The target is a YtxH domain-containing protein from an Anaerolineae bacterium, or possibly one domain of it. The site considered here is a largely helical surface, rich in hydrophobic side chains.

Target sequence: MATQRHMEPAKVRAMGEAFQAAAGVLKIVSGVLEVQMQILRTTAFIGLVGGLAVERYLGMIKPEIDRLAKVAEELSQDAILSANDWDKAQGEG

Starting minibinder, 67 residues long: DDFIDILKKIVDILEIVAPELKEALKKLPPDSEEAKKLRKAENELEEAVDILERIVEEAEAVEKDDS

Structure prediction before any mutation:
Amino acid sequence: MATQRHMEPAKVRAMGEAFQAAAGVLKIVSGVLEVQMQILRTTAFIGLVGGLAVERYLGMIKPEIDRLAKVAEELSQDAILSANDWDKAQGEG
Amino acid sequence: DDFIDILKKIVDILEIVAPELKEALKKLPPDSEEAKKLRKAENELEEAVDILERIVEEAEAVEKDDS
Repeated sequence: MATQRHMEPAKVRAMGEAFQAAAGVLKIVSGVLEVQMQILRTTAFIGLVGGLAVERYLGMIKPEIDRLAKVAEELSQDAILSANDWDKAQGEG
Repeated sequence: DDFIDILKKIVDILEIVAPELKEALKKLPPDSEEAKKLRKAENELEEAVDILERIVEEAEAVEKDDS
């Protein structure tokens, strides 16, 4: 199996850290959207807020944000593990 | 690659949705519990979008510098 030996471990680790930060922020966004959707549903049900288009848009993008957060978390873990494997393979000397 | 492209699209969508959230906020009583929670969520979303944009810039810089 081919390895990604042409990438520096420090660069791979930096990408992993960026993915980890993105995953954390995306999880926060997902929670925020859930709160917003619940509020909009409640207020729309009692007629306080016109137009359910915003609630519908949030419902369309929240699953994509959840999926992207999981992808970011997986990419972060893969990048960090790959950087550690590179250090181990090179650092045996 | 795919991650950064998808992340950019998510940021773009969030920026389109933000004005709609502000319109919804204006229709709620400003001192209601719902308005307070929605305003807090809006602030957190704006901060999150800011951070995501910085992460995209950092990831793109790493990709350009991988030669």

Nothing here is measured: structures and binding outcomes alike are computed. Each candidate is built from, and compared with, the best design so far, called the incumbent. Replacements always refer to the binder.

Before we order L21I, does it hurt binding to the target?

Prediction: No, it is essentially neutral. The starting design cannot be placed reliably on the target, and the new I21, in the first helix, only grazes target Q36, V54 and L58. Exchanging these isomers changes shape but little chemistry. The start remains the incumbent.

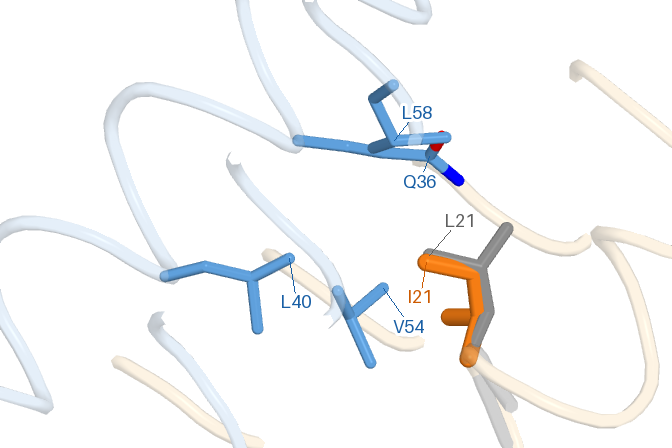
L21I is shown with target Q36, L40, V54 and L58, with the old side chain gray, the new one orange and target residues blue. Throughout, dashed lines are the polar contacts of just the one model drawn; only those that persist from model to model count as bonds in the text.

If we make V17N+E20S+L52W, do we lose affinity?

Prediction: Yes, computed affinity falls. The first helix loses a hydrophobic group and a charge, while the second gains a bulky ring. Neither design docks convincingly, so contacts cannot explain the loss.

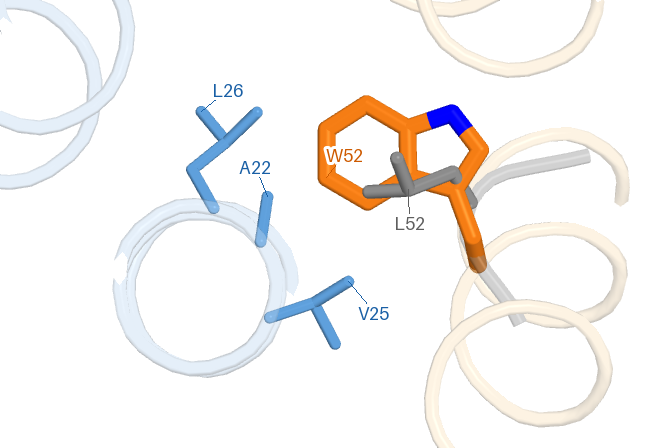
L52W is shown with target A22, V25 and L26.

Does V17R+A41F+A48F favour or disfavour binding?

Prediction: It disfavours modelled binding. A long cation enters the first helix, and two second-helix alanines become aromatic. The placement stays uncertain, and no single replacement can be blamed.

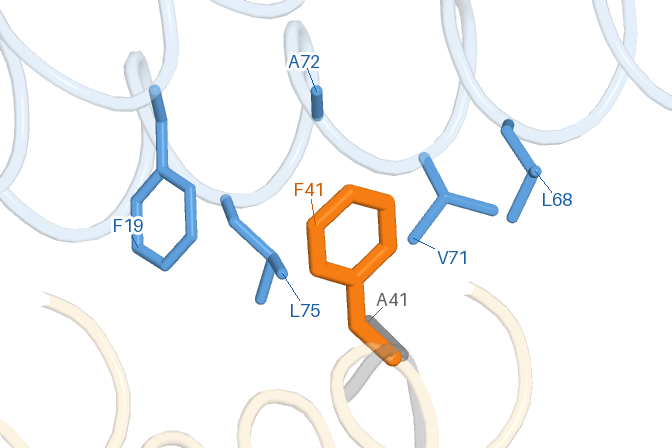
A41F is shown with target F19, L68, V71, A72 and L75, with the old binder superimposed on the new pose.

Is A24I+L52F+V62F deleterious to binding?

Prediction: Yes, it is expected to be deleterious. All three replacements enlarge hydrophobic side chains, yet the extra nonpolar surface yields no dependable interface.

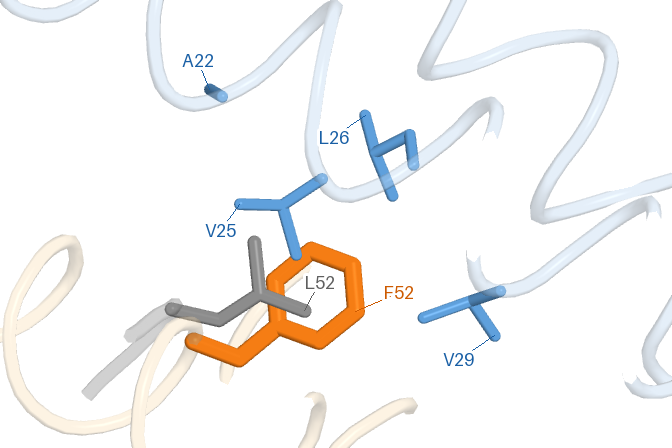
L52F is shown with target A22, V25, L26 and V29.

May I ask whether V17W+A24I+E34D reduces the binder's hold on the target?

Prediction: No, the modelled hold is about the same. Where the incumbent has no trustworthy contacts, W17 now meets target V54, I24 meets target L40 and V54, and D34, in the second helix, meets target I39 and T43. Plausible contacts need not mean a better design, and the incumbent stays.

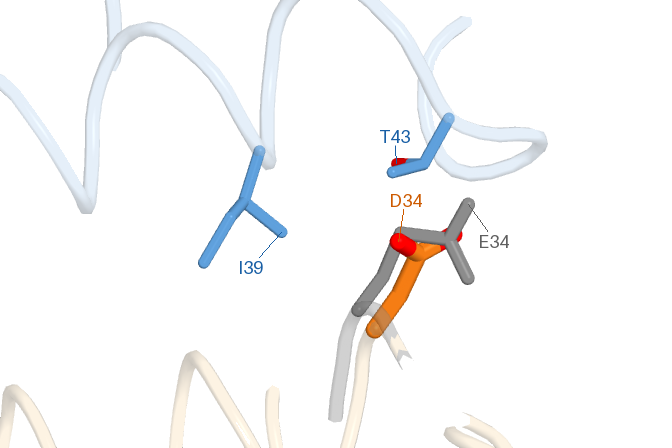
E34D is shown with target I39 and T43.

A quick question: does E20Q make the binder bind better?

Prediction: No, predicted binding is worse. This first-helix position loses its negative charge while keeping its size. Without a settled complex, the reason is unclear.

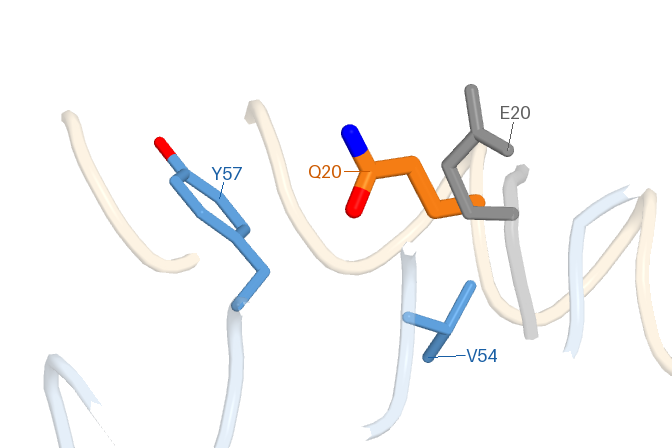
E20Q is shown with target V54 and Y57.

Before L45R+D65A+D66T goes on the order sheet, does it hurt binding?

Prediction: Yes, computed binding suffers. A second-helix leucine becomes charged and the tail loses two acids. The binder still finds no reliable position, leaving no contacts to interpret.

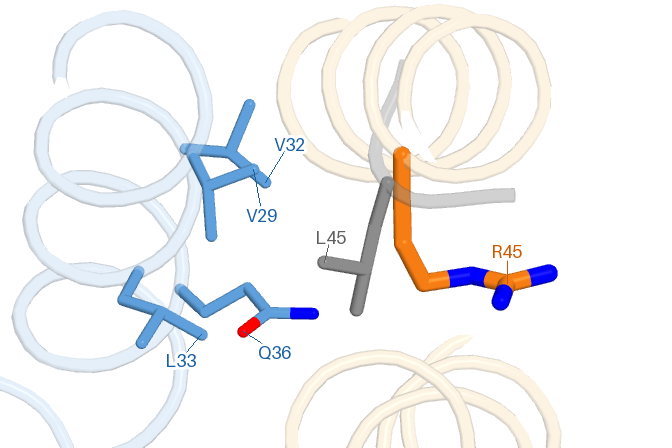
L45R is shown with target V29, V32, L33 and Q36.

If we make E42G, do we lose affinity?

Prediction: No, predicted affinity is roughly kept. Glycine removes an acidic side chain from the second helix and generally makes helices less stable, but docking is uncertain both before and after. We keep the starting design.

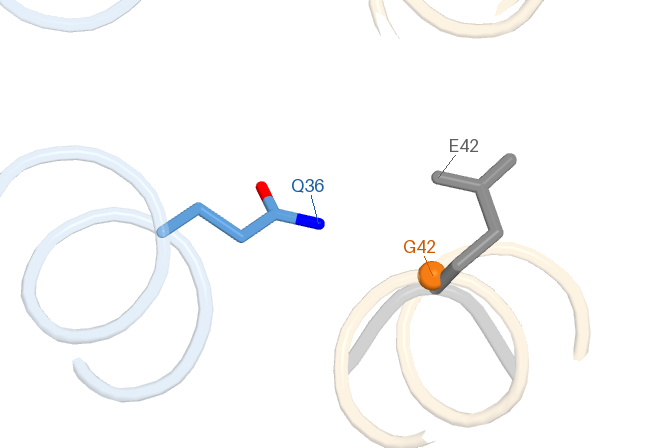
E42G is shown with target Q36.

Would you say I13K favours or disfavours binding?

Prediction: It strongly favours modelled binding. With isoleucine at this first-helix position, the incumbent has no defined placement. Lysine lies against target I61 and forms a salt bridge with target E64. It probably suits this boundary because its hydrocarbon stem can cover a nonpolar neighbour while its charged tip reaches the acid. This candidate becomes the incumbent.

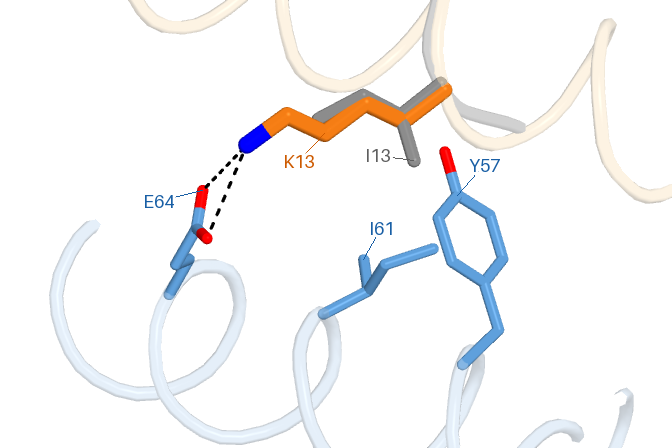
I13K is shown with target Y57, I61 and E64.

Is E44S deleterious to binding?

Prediction: Yes, it is predicted to be severely deleterious. Both glutamate and serine merely brush target V32 from the second helix, so the local contact does not explain it. Elsewhere, binder L7, I55 and A59 lose their packing against target L26, A18 and M15, respectively. Serine's weaker preference for helices may unsettle the wider fit.

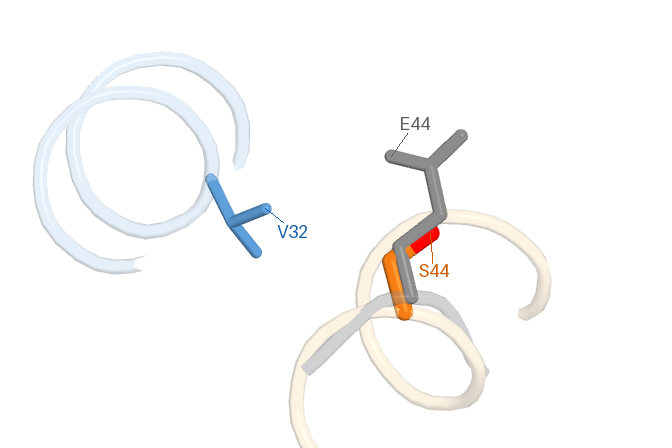
E44S is shown with target V32.

Might I10Y reduce how well the binder holds on?

Prediction: Yes, the computed hold is reduced. Tyrosine keeps this first-helix position against target E64, I65 and L68, but its neighbours shift. Binder F3 trades target A22 for V71, binder L7 leaves target L68, and binder K13 leaves target I61. The larger ring seems to be accommodated at their expense.

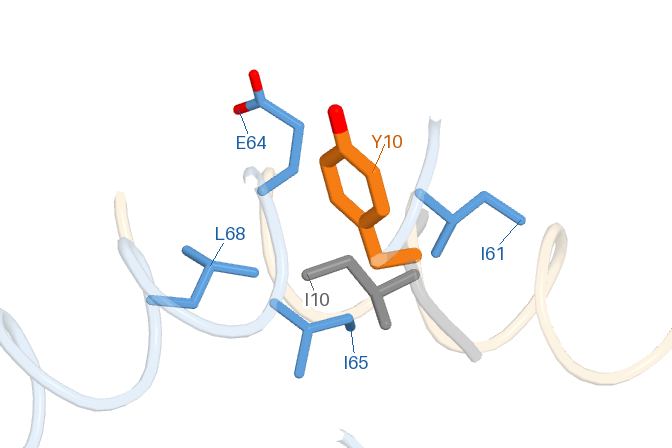
I10Y is shown with target I61, E64, I65 and L68.

Briefly, does L7Y+L28H+S67E improve binding?

Prediction: No, expected binding is far worse. Binder L7 nestles against target L26 and L68, whereas tyrosine only skims L68. In the connecting loop, L28 meets target T43 and L48, whereas histidine meets F45. Tail position 67 makes no lasting contact either way.

Binder F3 also moves from target A22 and L75 to L26, and binder L14 loses target V29, although binder K13 and L38 pick up target Y57 and F45, respectively. This suggests a displaced interface, without isolating the cause.

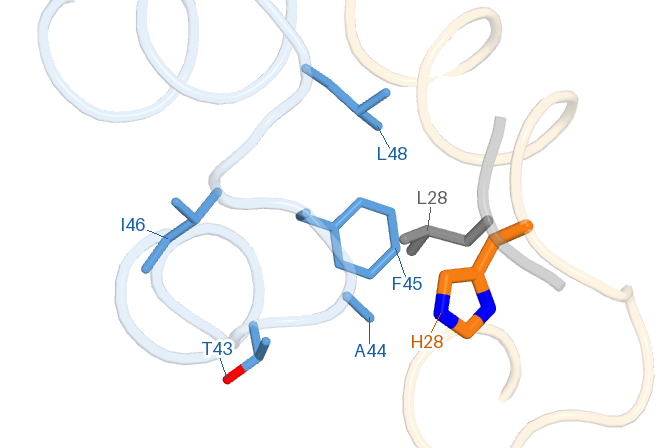
L28H is shown with target T43, A44, F45, I46 and L48.

Before we order V17D+L21I+D66L, does it hurt binding?

Prediction: Yes, modelled binding suffers greatly. Binder V17 rests on target Y57 and L58, while aspartate finds no steady partner. Position 21 keeps target V54 but loses Q36, and position 66 goes from grazing target M7 and K11 to grazing only K11. Binder F3 and K37 also lose target A22 and I39, respectively. A charge facing a hydrophobic patch is the likeliest problem, though V17D is not tested alone.

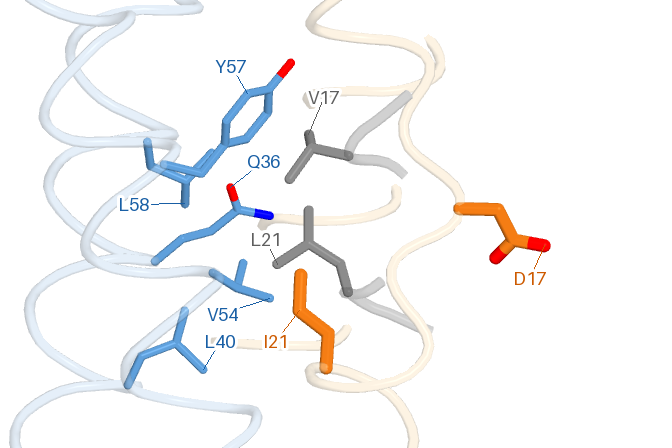
L21I and V17D are shown with target Q36, L40, V54, Y57 and L58.

If we make K13L+L14I+L52E, do we lose affinity?

Prediction: Yes, computed affinity falls sharply. In the incumbent, K13 engages target I61 and E64, L14 covers target V29 and L33, and L52 covers target V25 and L26. The candidate has no credible placement at all. Leucine cannot form the salt bridge, isoleucine branches closer to the backbone, and glutamate brings charge to a nonpolar surface. Any of these could contribute.

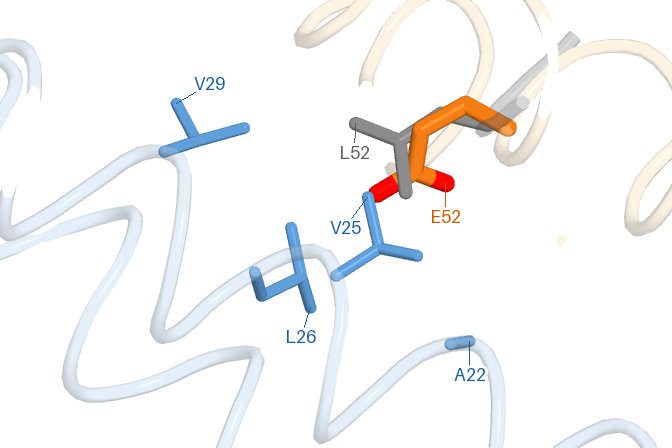
L52E is shown with target A22, V25, L26 and V29.

Does L21I+A24V+A48N favour or disfavour binding?

Prediction: It favours predicted binding. Position 21 keeps target Q36 and gives up V54. Binder A24 only brushes target L40 and L48, while valine sits against L40. In the second helix, A48 scarcely reaches target V25 and V29, while asparagine packs against V25 and I28. Binder E42 also gains a hydrogen bond to target Q36, and binder E34 and V62 reach target T42 and A14, respectively.

Modestly larger side chains may fill gaps left by the alanines, though the credit belongs to the set. All three replacements join I13K in the new incumbent.

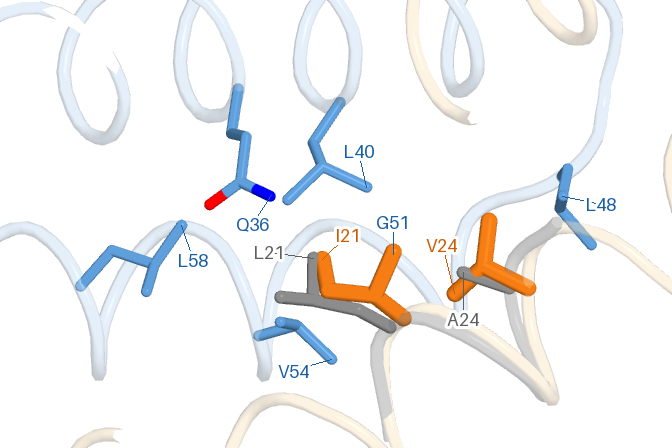
L21I and A24V are shown with target Q36, L40, L48, G51, V54 and L58.

Is L7Y+I10F+L52Y deleterious to binding?

Prediction: Yes, it is expected to be highly deleterious. The incumbent sets L7 against target L26 and L68, I10 against target E64 and I65, and L52 against target V25 and L26. With aromatic rings at all three positions, the binder no longer docks reliably, perhaps because they crowd an already close fit. The incumbent stays.

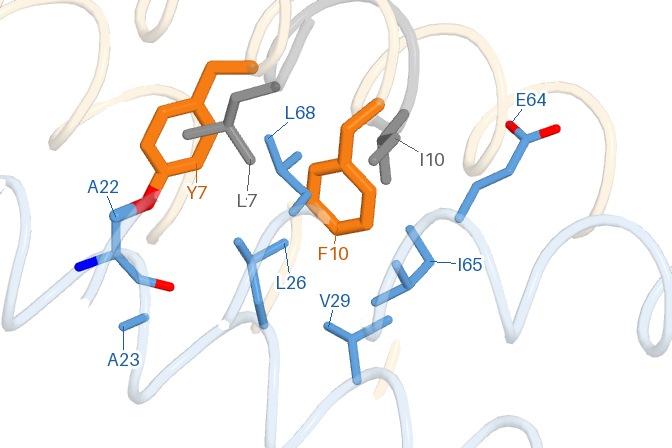
I10F and L7Y are shown with target A22, A23, L26, V29, E64, I65 and L68.

The best design overall carries I13K+L21I+A24V+A48N. It is predicted to bind far better than the start, through a confidently modelled interface.

Final sequence: DDFIDILKKIVDKLEIVAPEIKEVLKKLPPDSEEAKKLRKAENELEENVDILERIVEEAEAVEKDDS

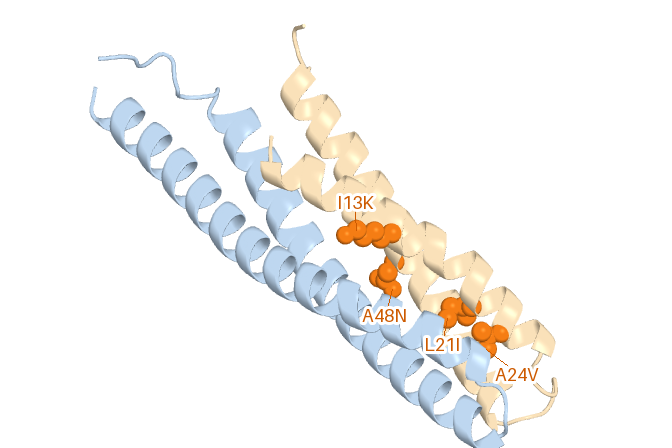
The whole final complex is shown with the target pale blue, the binder pale orange and side chains that differ from the start as orange spheres.

So what does this target want? The predictions favour two helices presenting a long, mostly aliphatic face. On the first, binder F3 sits among target F19, A22, L68, A72 and L75, followed by hydrophobic L7, I10, L14 and V17. Binder L28 covers target T43 and L48 from the loop. On the second helix, binder L45, L52, I55, A59 and V62 follow the target from L33 back to K11.

The clearest single preference is lysine at binder position 13, paired with target E64. The predictions also favour I21, V24 and N48 together, and glutamate over serine at binder position 44. They disfavour tyrosine at position 10. Less certainly, since these replacements come only in combinations, they argue against aromatic rings at binder positions 7 and 52 and against charges at 17, 45 and 52, which face nonpolar patches of the target.